The starting design is a 90-residue minibinder whose fourth and fifth helices lie against a DUF2249 domain-containing protein from Burkholderiaceae. All structures and effects on binding here are computed estimates, untested by experiment.

Target sequence: MSTIAISPAVIVVDVGTVDPRERHSMVFDTFAGLAPGQALELVSDHNPEPLLEEFVAELPDGFWWRREKGHLNLWRVLIGKPATALD

Starting binder: SISPERADRAFMELLRFLNPEAREDAMRFSAKHPGLRRELGAGLASGTEEGRYRANYVMMDAADAVKDPARRQRLIVQLYRAGKAFRESQ

On the binder's fourth helix, Arg52 pairs with target Glu53, while Asp61 and Asp64 pair with target Arg67. On the fifth, Gln73 hydrogen-bonds to the target backbone, and Ile76 and Tyr80 rest against a target helix. Each variant is compared with the parent sequence, meaning the best design so far.

## Variant 1

Problem: Does asparagine in place of binder Tyr53 help or harm binding?

Solution: It harms predicted binding. The tyrosine grazes target Asn47, Glu49 and Pro50, while asparagine brushes only Asn47. These light contacts may count, though they offer a thin explanation.

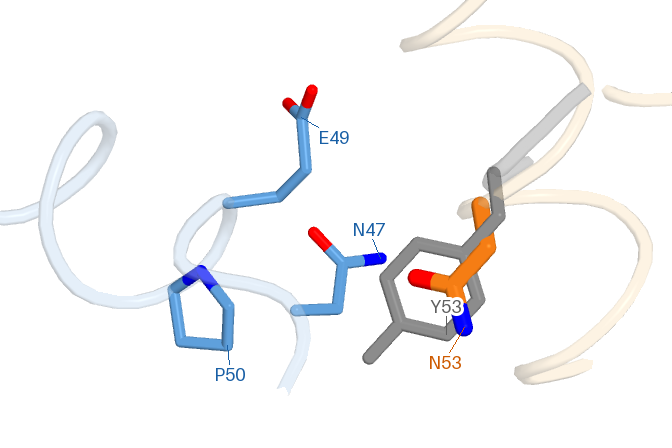
Asparagine (orange) in place of Tyr53 (gray), with target Asn47, Glu49 and Pro50 in blue. The close-ups each come from a single predicted structure, whose polar contacts are dashed; the text counts only contacts that most of the models share.

## Variant 2

Problem: Is tyrosine in place of binder Asn56 a favourable change?

Solution: Yes, the prediction is favourable. Asparagine touches and hydrogen-bonds to target Glu49. Tyrosine lies against target Pro48, Glu49, Leu52 and Trp65 and hydrogen-bonds to Trp65, so its polar-tipped ring seems to suit this largely nonpolar patch. This variant becomes the parent sequence.

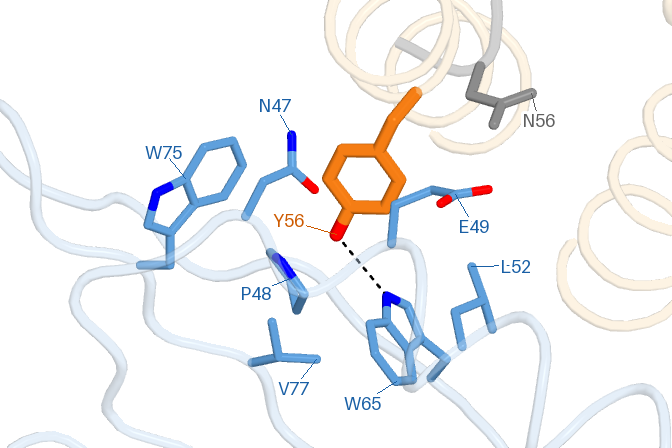
Tyrosine in place of Asn56, with target Pro48, Glu49, Leu52 and Trp65.

## Variant 3

Problem: Is binding gained or reduced with aspartate in place of binder Arg72?

Solution: Predicted binding is greatly reduced. Arg72, on the fifth helix, sits near the like charge of target Arg66, so an acid looks attractive. Yet the variant finds no reliable placement, which the contacts do not explain.

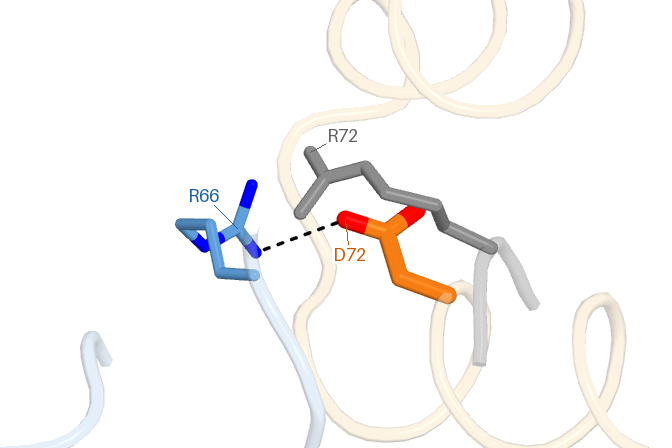
Aspartate in place of Arg72, with target Arg66.

## Variant 4

Problem: Is binding worse or better with valine in place of binder Tyr56?

Solution: Far worse, as modelled, with no convincing complex. Short, branched valine probably cannot span target Pro48, Leu52 and Trp65, and its side chain cannot hydrogen-bond.

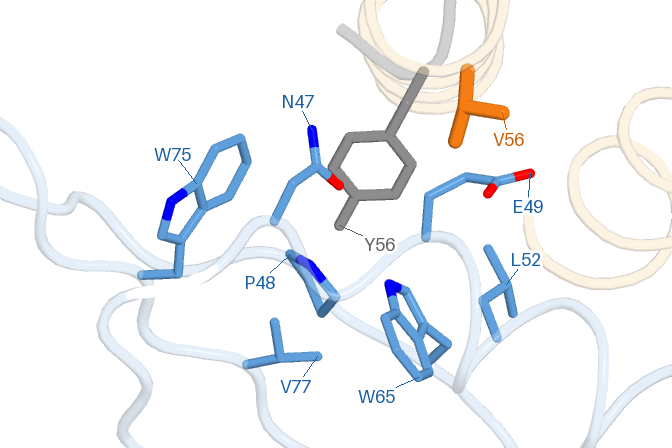
Valine in place of Tyr56, overlaid on the parent's pose, with target Pro48, Leu52 and Trp65.

## Variant 5

Problem: If the parent sequence acquires glutamate in place of Ile76, which way does binding move?

Solution: Sharply downward, the prediction says. Isoleucine makes a hydrophobic contact with target Leu52, whereas the variant's placement is uncertain. Burying a charge beside leucine is probably costly.

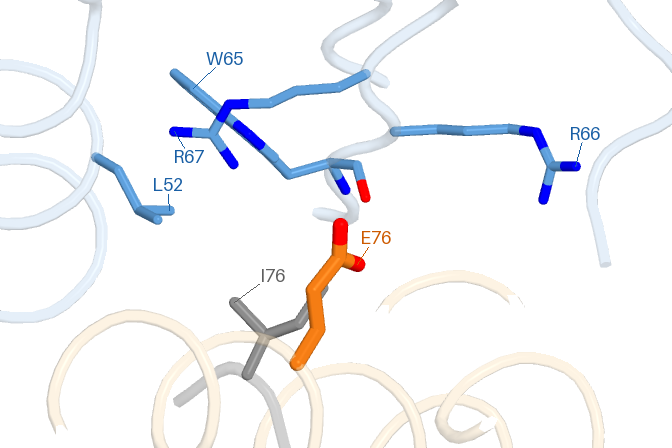
Glutamate in place of Ile76, with target Leu52, Trp65, Arg66 and Arg67.

## Variant 6

Problem: Does threonine in place of binder Tyr56 help or harm?

Solution: It badly harms predicted binding, leaving no dependable arrangement. Threonine has a hydroxyl, but likely lacks the reach to engage target Trp65 or cover the surface beneath the ring.

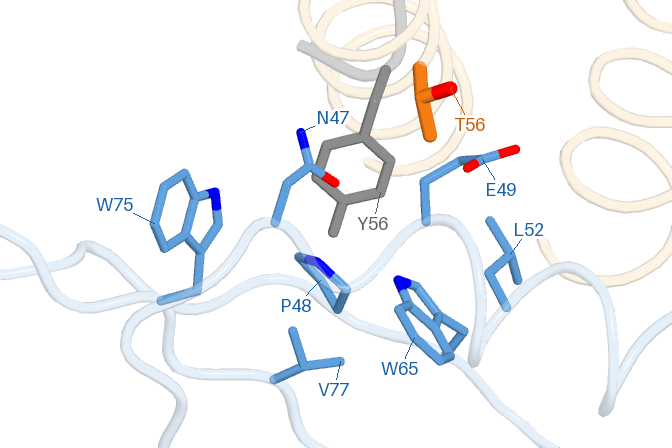
Threonine in place of Tyr56, with target Pro48, Leu52 and Trp65.

## Variant 7

Problem: Is glutamate in place of binder Asp61 favourable?

Solution: It is about neutral in the prediction. Either acid forms a salt bridge with target Arg67, suggesting that extra length is tolerated. Binder Tyr80 adds a hydrogen bond to target Glu49 without evident benefit, and Asp61 stays.

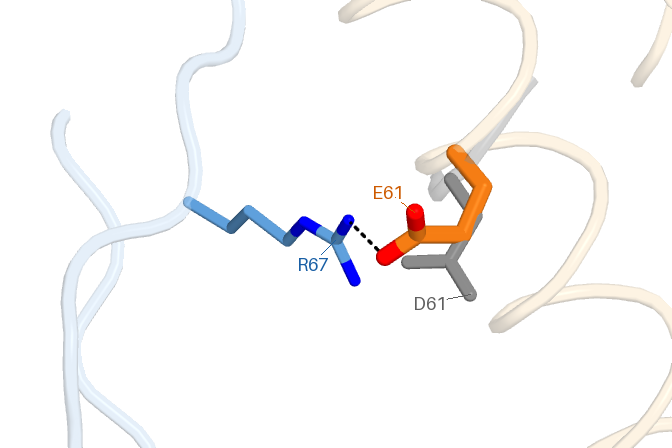
Glutamate in place of Asp61, with target Arg67.

## Variant 8

Problem: Is binding gained or reduced with valine in place of binder Gln73?

Solution: Computed binding is much reduced. Glutamine hydrogen-bonds to the backbone of target Phe63 and Trp65 and leans on Trp64. Valine's side chain cannot make those bonds, which may be why no trustworthy complex emerges.

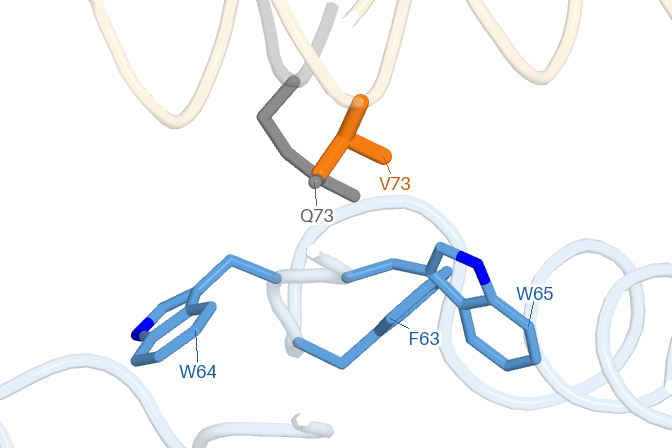
Valine in place of Gln73, with target Phe63, Trp64 and Trp65.

## Variant 9

Problem: Is binding worse or better with methionine in place of binder Gln73?

Solution: It is predicted to be far worse. Methionine fits against target Phe63, Trp64 and Trp65 but loses glutamine's hydrogen bonds. Although binder Arg72 gains one to the Trp65 backbone, neither that nor the packing appears to substitute for the amide.

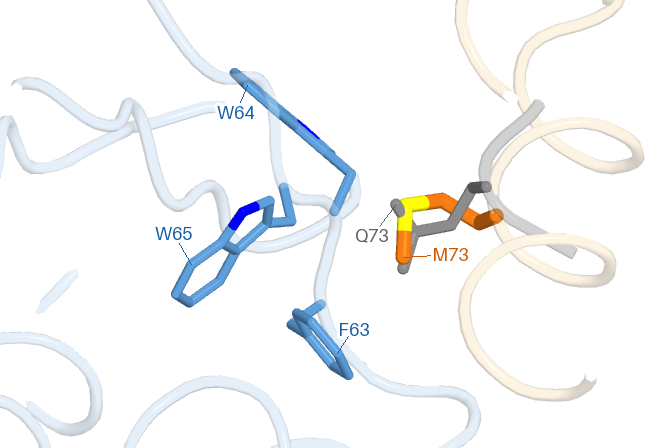
Methionine in place of Gln73, with target Phe63, Trp64 and Trp65.

## Variant 10

Problem: Which way does binding move with phenylalanine in place of binder Tyr56?

Solution: Steeply downward in the model, with no reliable docking. Only the hydroxyl is removed, which points to its hydrogen bond with target Trp65. Taken with valine and threonine, this suggests that ring and hydroxyl are needed together.

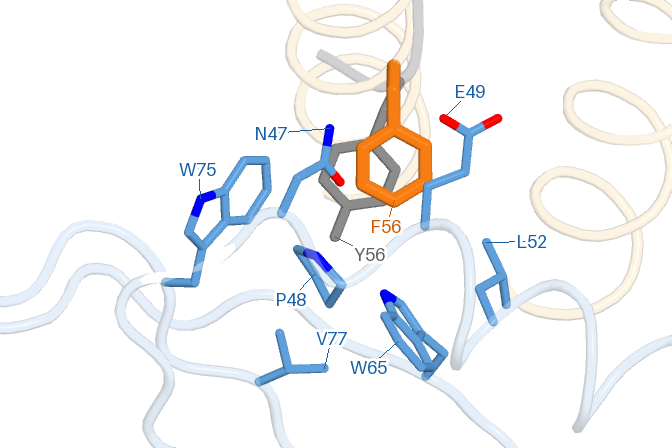
Phenylalanine in place of Tyr56, with target Pro48, Leu52 and Trp65.

## Variant 11

Problem: Does asparagine in place of binder Asp64 help or harm?

Solution: It severely harms expected binding, and the binder cannot be placed with confidence. Asparagine matches aspartate's size but lacks its charge, so the salt bridge to target Arg67 appears important.

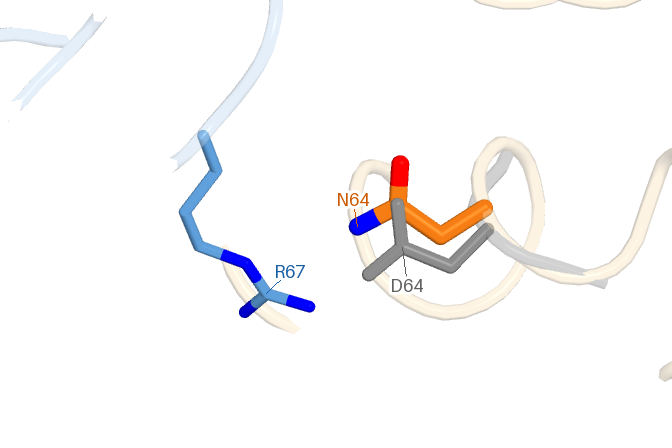
Asparagine in place of Asp64, overlaid on the parent's pose, with target Arg67.

## Variant 12

Problem: Is glutamate in place of binder Arg52 favourable?

Solution: No, the prediction is strongly unfavourable. In the parent sequence, arginine bridges to target Glu49 and Glu53. Glutamate forfeits those pairings and probably repels Glu53. Binder Tyr56 also loses touch with target Pro48, while binder Arg81 meets target Val56.

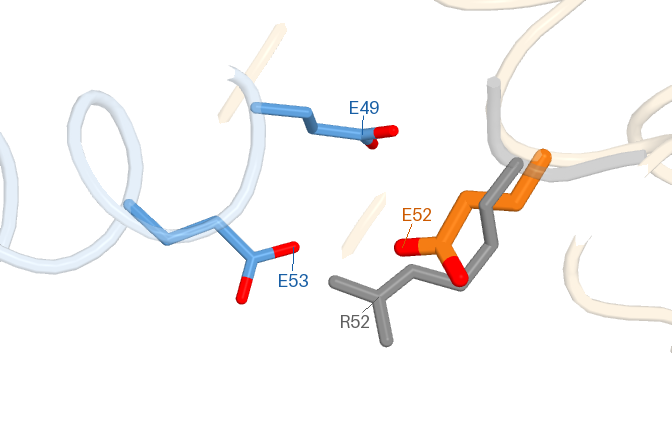
Glutamate in place of Arg52, with target Glu49 and Glu53.

## Variant 13

Problem: Is binding gained or reduced with phenylalanine in place of binder Arg52?

Solution: Modelled binding is heavily reduced, and the arrangement becomes uncertain. A neutral ring cannot form salt bridges with target Glu49 and Glu53, so merely avoiding repulsion seems insufficient.

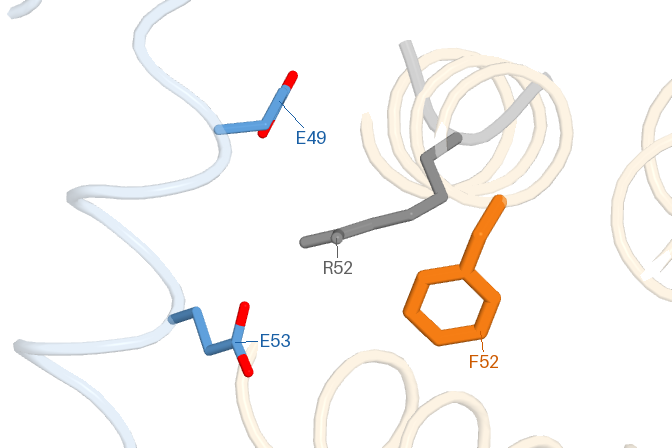
Phenylalanine in place of Arg52, with target Glu49 and Glu53.

## Variant 14

Problem: Is binding worse or better with asparagine in place of binder Tyr57?

Solution: Better, by prediction. This fourth-helix tyrosine only skims target Asn47, Arg67 and Trp75, whereas asparagine hydrogen-bonds to Arg67 through both backbone and side chain. Binder Tyr53 also leaves target Glu49 to rest on and hydrogen-bond with Trp75, perhaps using the vacated space. This variant, carrying Tyr56 and Asn57, becomes the parent sequence.

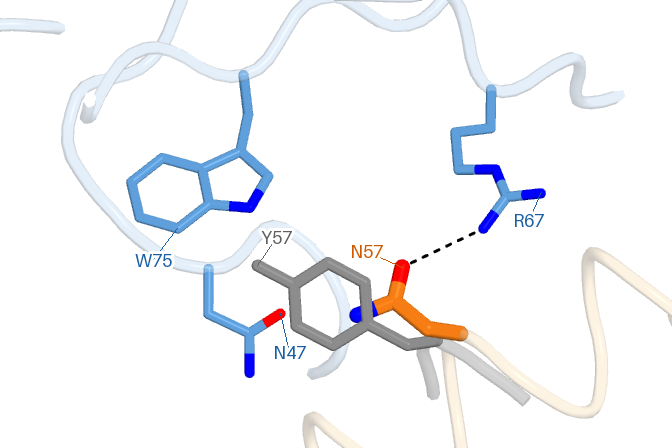
Asparagine in place of Tyr57, with target Asn47, Arg67 and Trp75.

## Variant 15

Problem: If the parent sequence acquires glutamine in place of Asp61, where does binding go?

Solution: Far downward, as computed. The salt bridge to target Arg67 fades to a glancing contact. Binder Tyr53 loses its hold on target Trp75, and binder Tyr56 its packing against target Trp65. Since similarly sized glutamate is tolerated in variant 7, the missing charge is the likely cause.

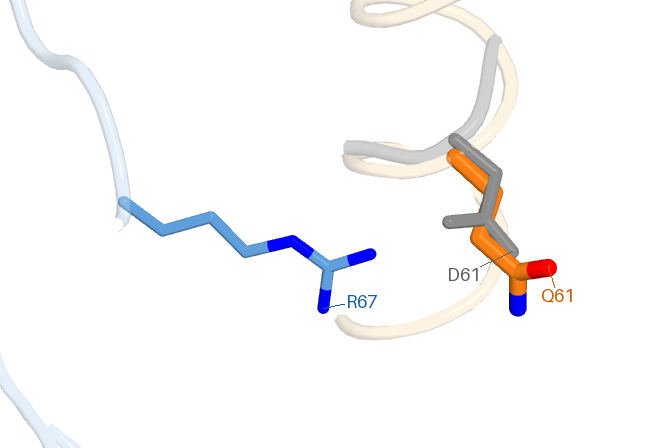
Glutamine in place of Asp61, with target Arg67.

## Variant 16

Problem: Does tyrosine in place of binder Gly83 help or harm?

Solution: Neither, really, in the prediction. This fifth-helix glycine has no lasting target contact, and tyrosine only brushes target Glu49, suggesting a peripheral position. Binder Arg72 gains contact with target Arg66 and a hydrogen bond to the Trp65 backbone, to little effect. Gly83 stays.

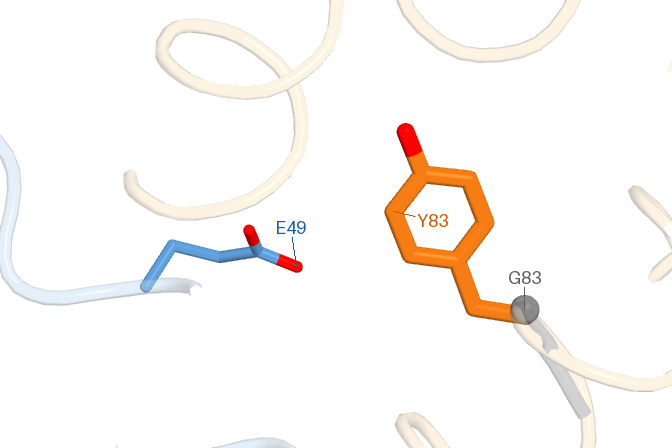
Tyrosine in place of Gly83, with target Glu49.

## Variant 17

Problem: Is aspartate in place of binder Tyr53 favourable?

Solution: The predicted effect is roughly neutral. Both residues lie against target Asn47 and Trp75, but the hydrogen bond moves from Trp75 to Asn47. Binder Tyr56 trades target Leu52 for Asn47 and Trp75, and binder Ile76 reaches target Trp65. Meanwhile, binder Arg52 loses its bridge to target Glu53, and binder Val77 leaves target Phe63. Gains and losses seem to cancel, and Tyr53 stays.

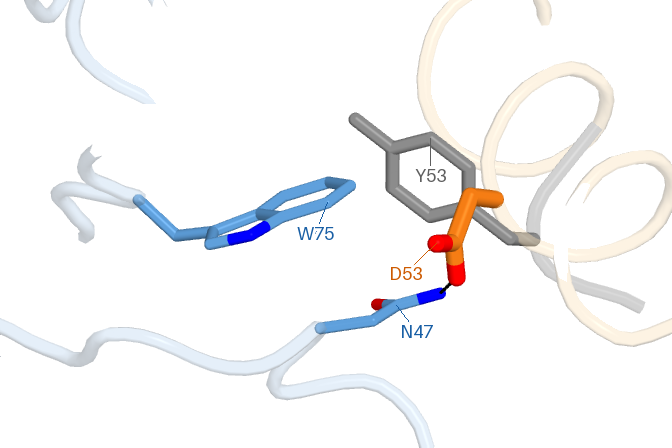
Aspartate in place of Tyr53, with target Asn47 and Trp75.

## What the target wants

The best design is variant 14, with tyrosine in place of Asn56 and asparagine in place of Tyr57. It is predicted to bind far better than the start.

Final binder: SISPERADRAFMELLRFLNPEAREDAMRFSAKHPGLRRELGAGLASGTEEGRYRAYNVMMDAADAVKDPARRQRLIVQLYRAGKAFRESQ

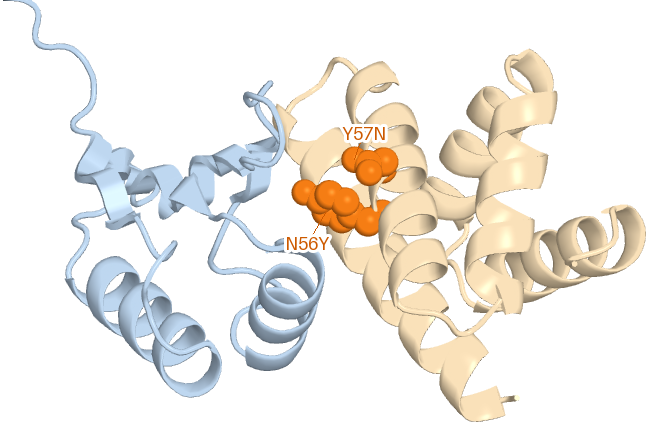
The final complex, with the target pale blue, the binder pale orange and the replaced side chains as orange spheres.

The predictions favour complementary charges along the binder's fourth helix: arginine at 52 for target Glu49 and Glu53, and acids at 61 and 64 for target Arg67. Between them, they favour tyrosine at 56, reaching across target Pro48, Leu52 and Trp65, and a compact, hydrogen-bonding asparagine at 57. With those two present, position 53 accepts tyrosine or aspartate.

On the fifth helix, they favour glutamine at 73 for the target backbone and hydrophobic isoleucine at 76 for target Leu52. Binder Val77 and Tyr80 add packing and Arg87 pairs with target Glu53, though no variant tests these three. The changes to avoid, by prediction, are removing the charges at 52, 61 or 64, putting an acid at 72 or 76, making 73 nonpolar, and giving up the ring or hydroxyl at 56.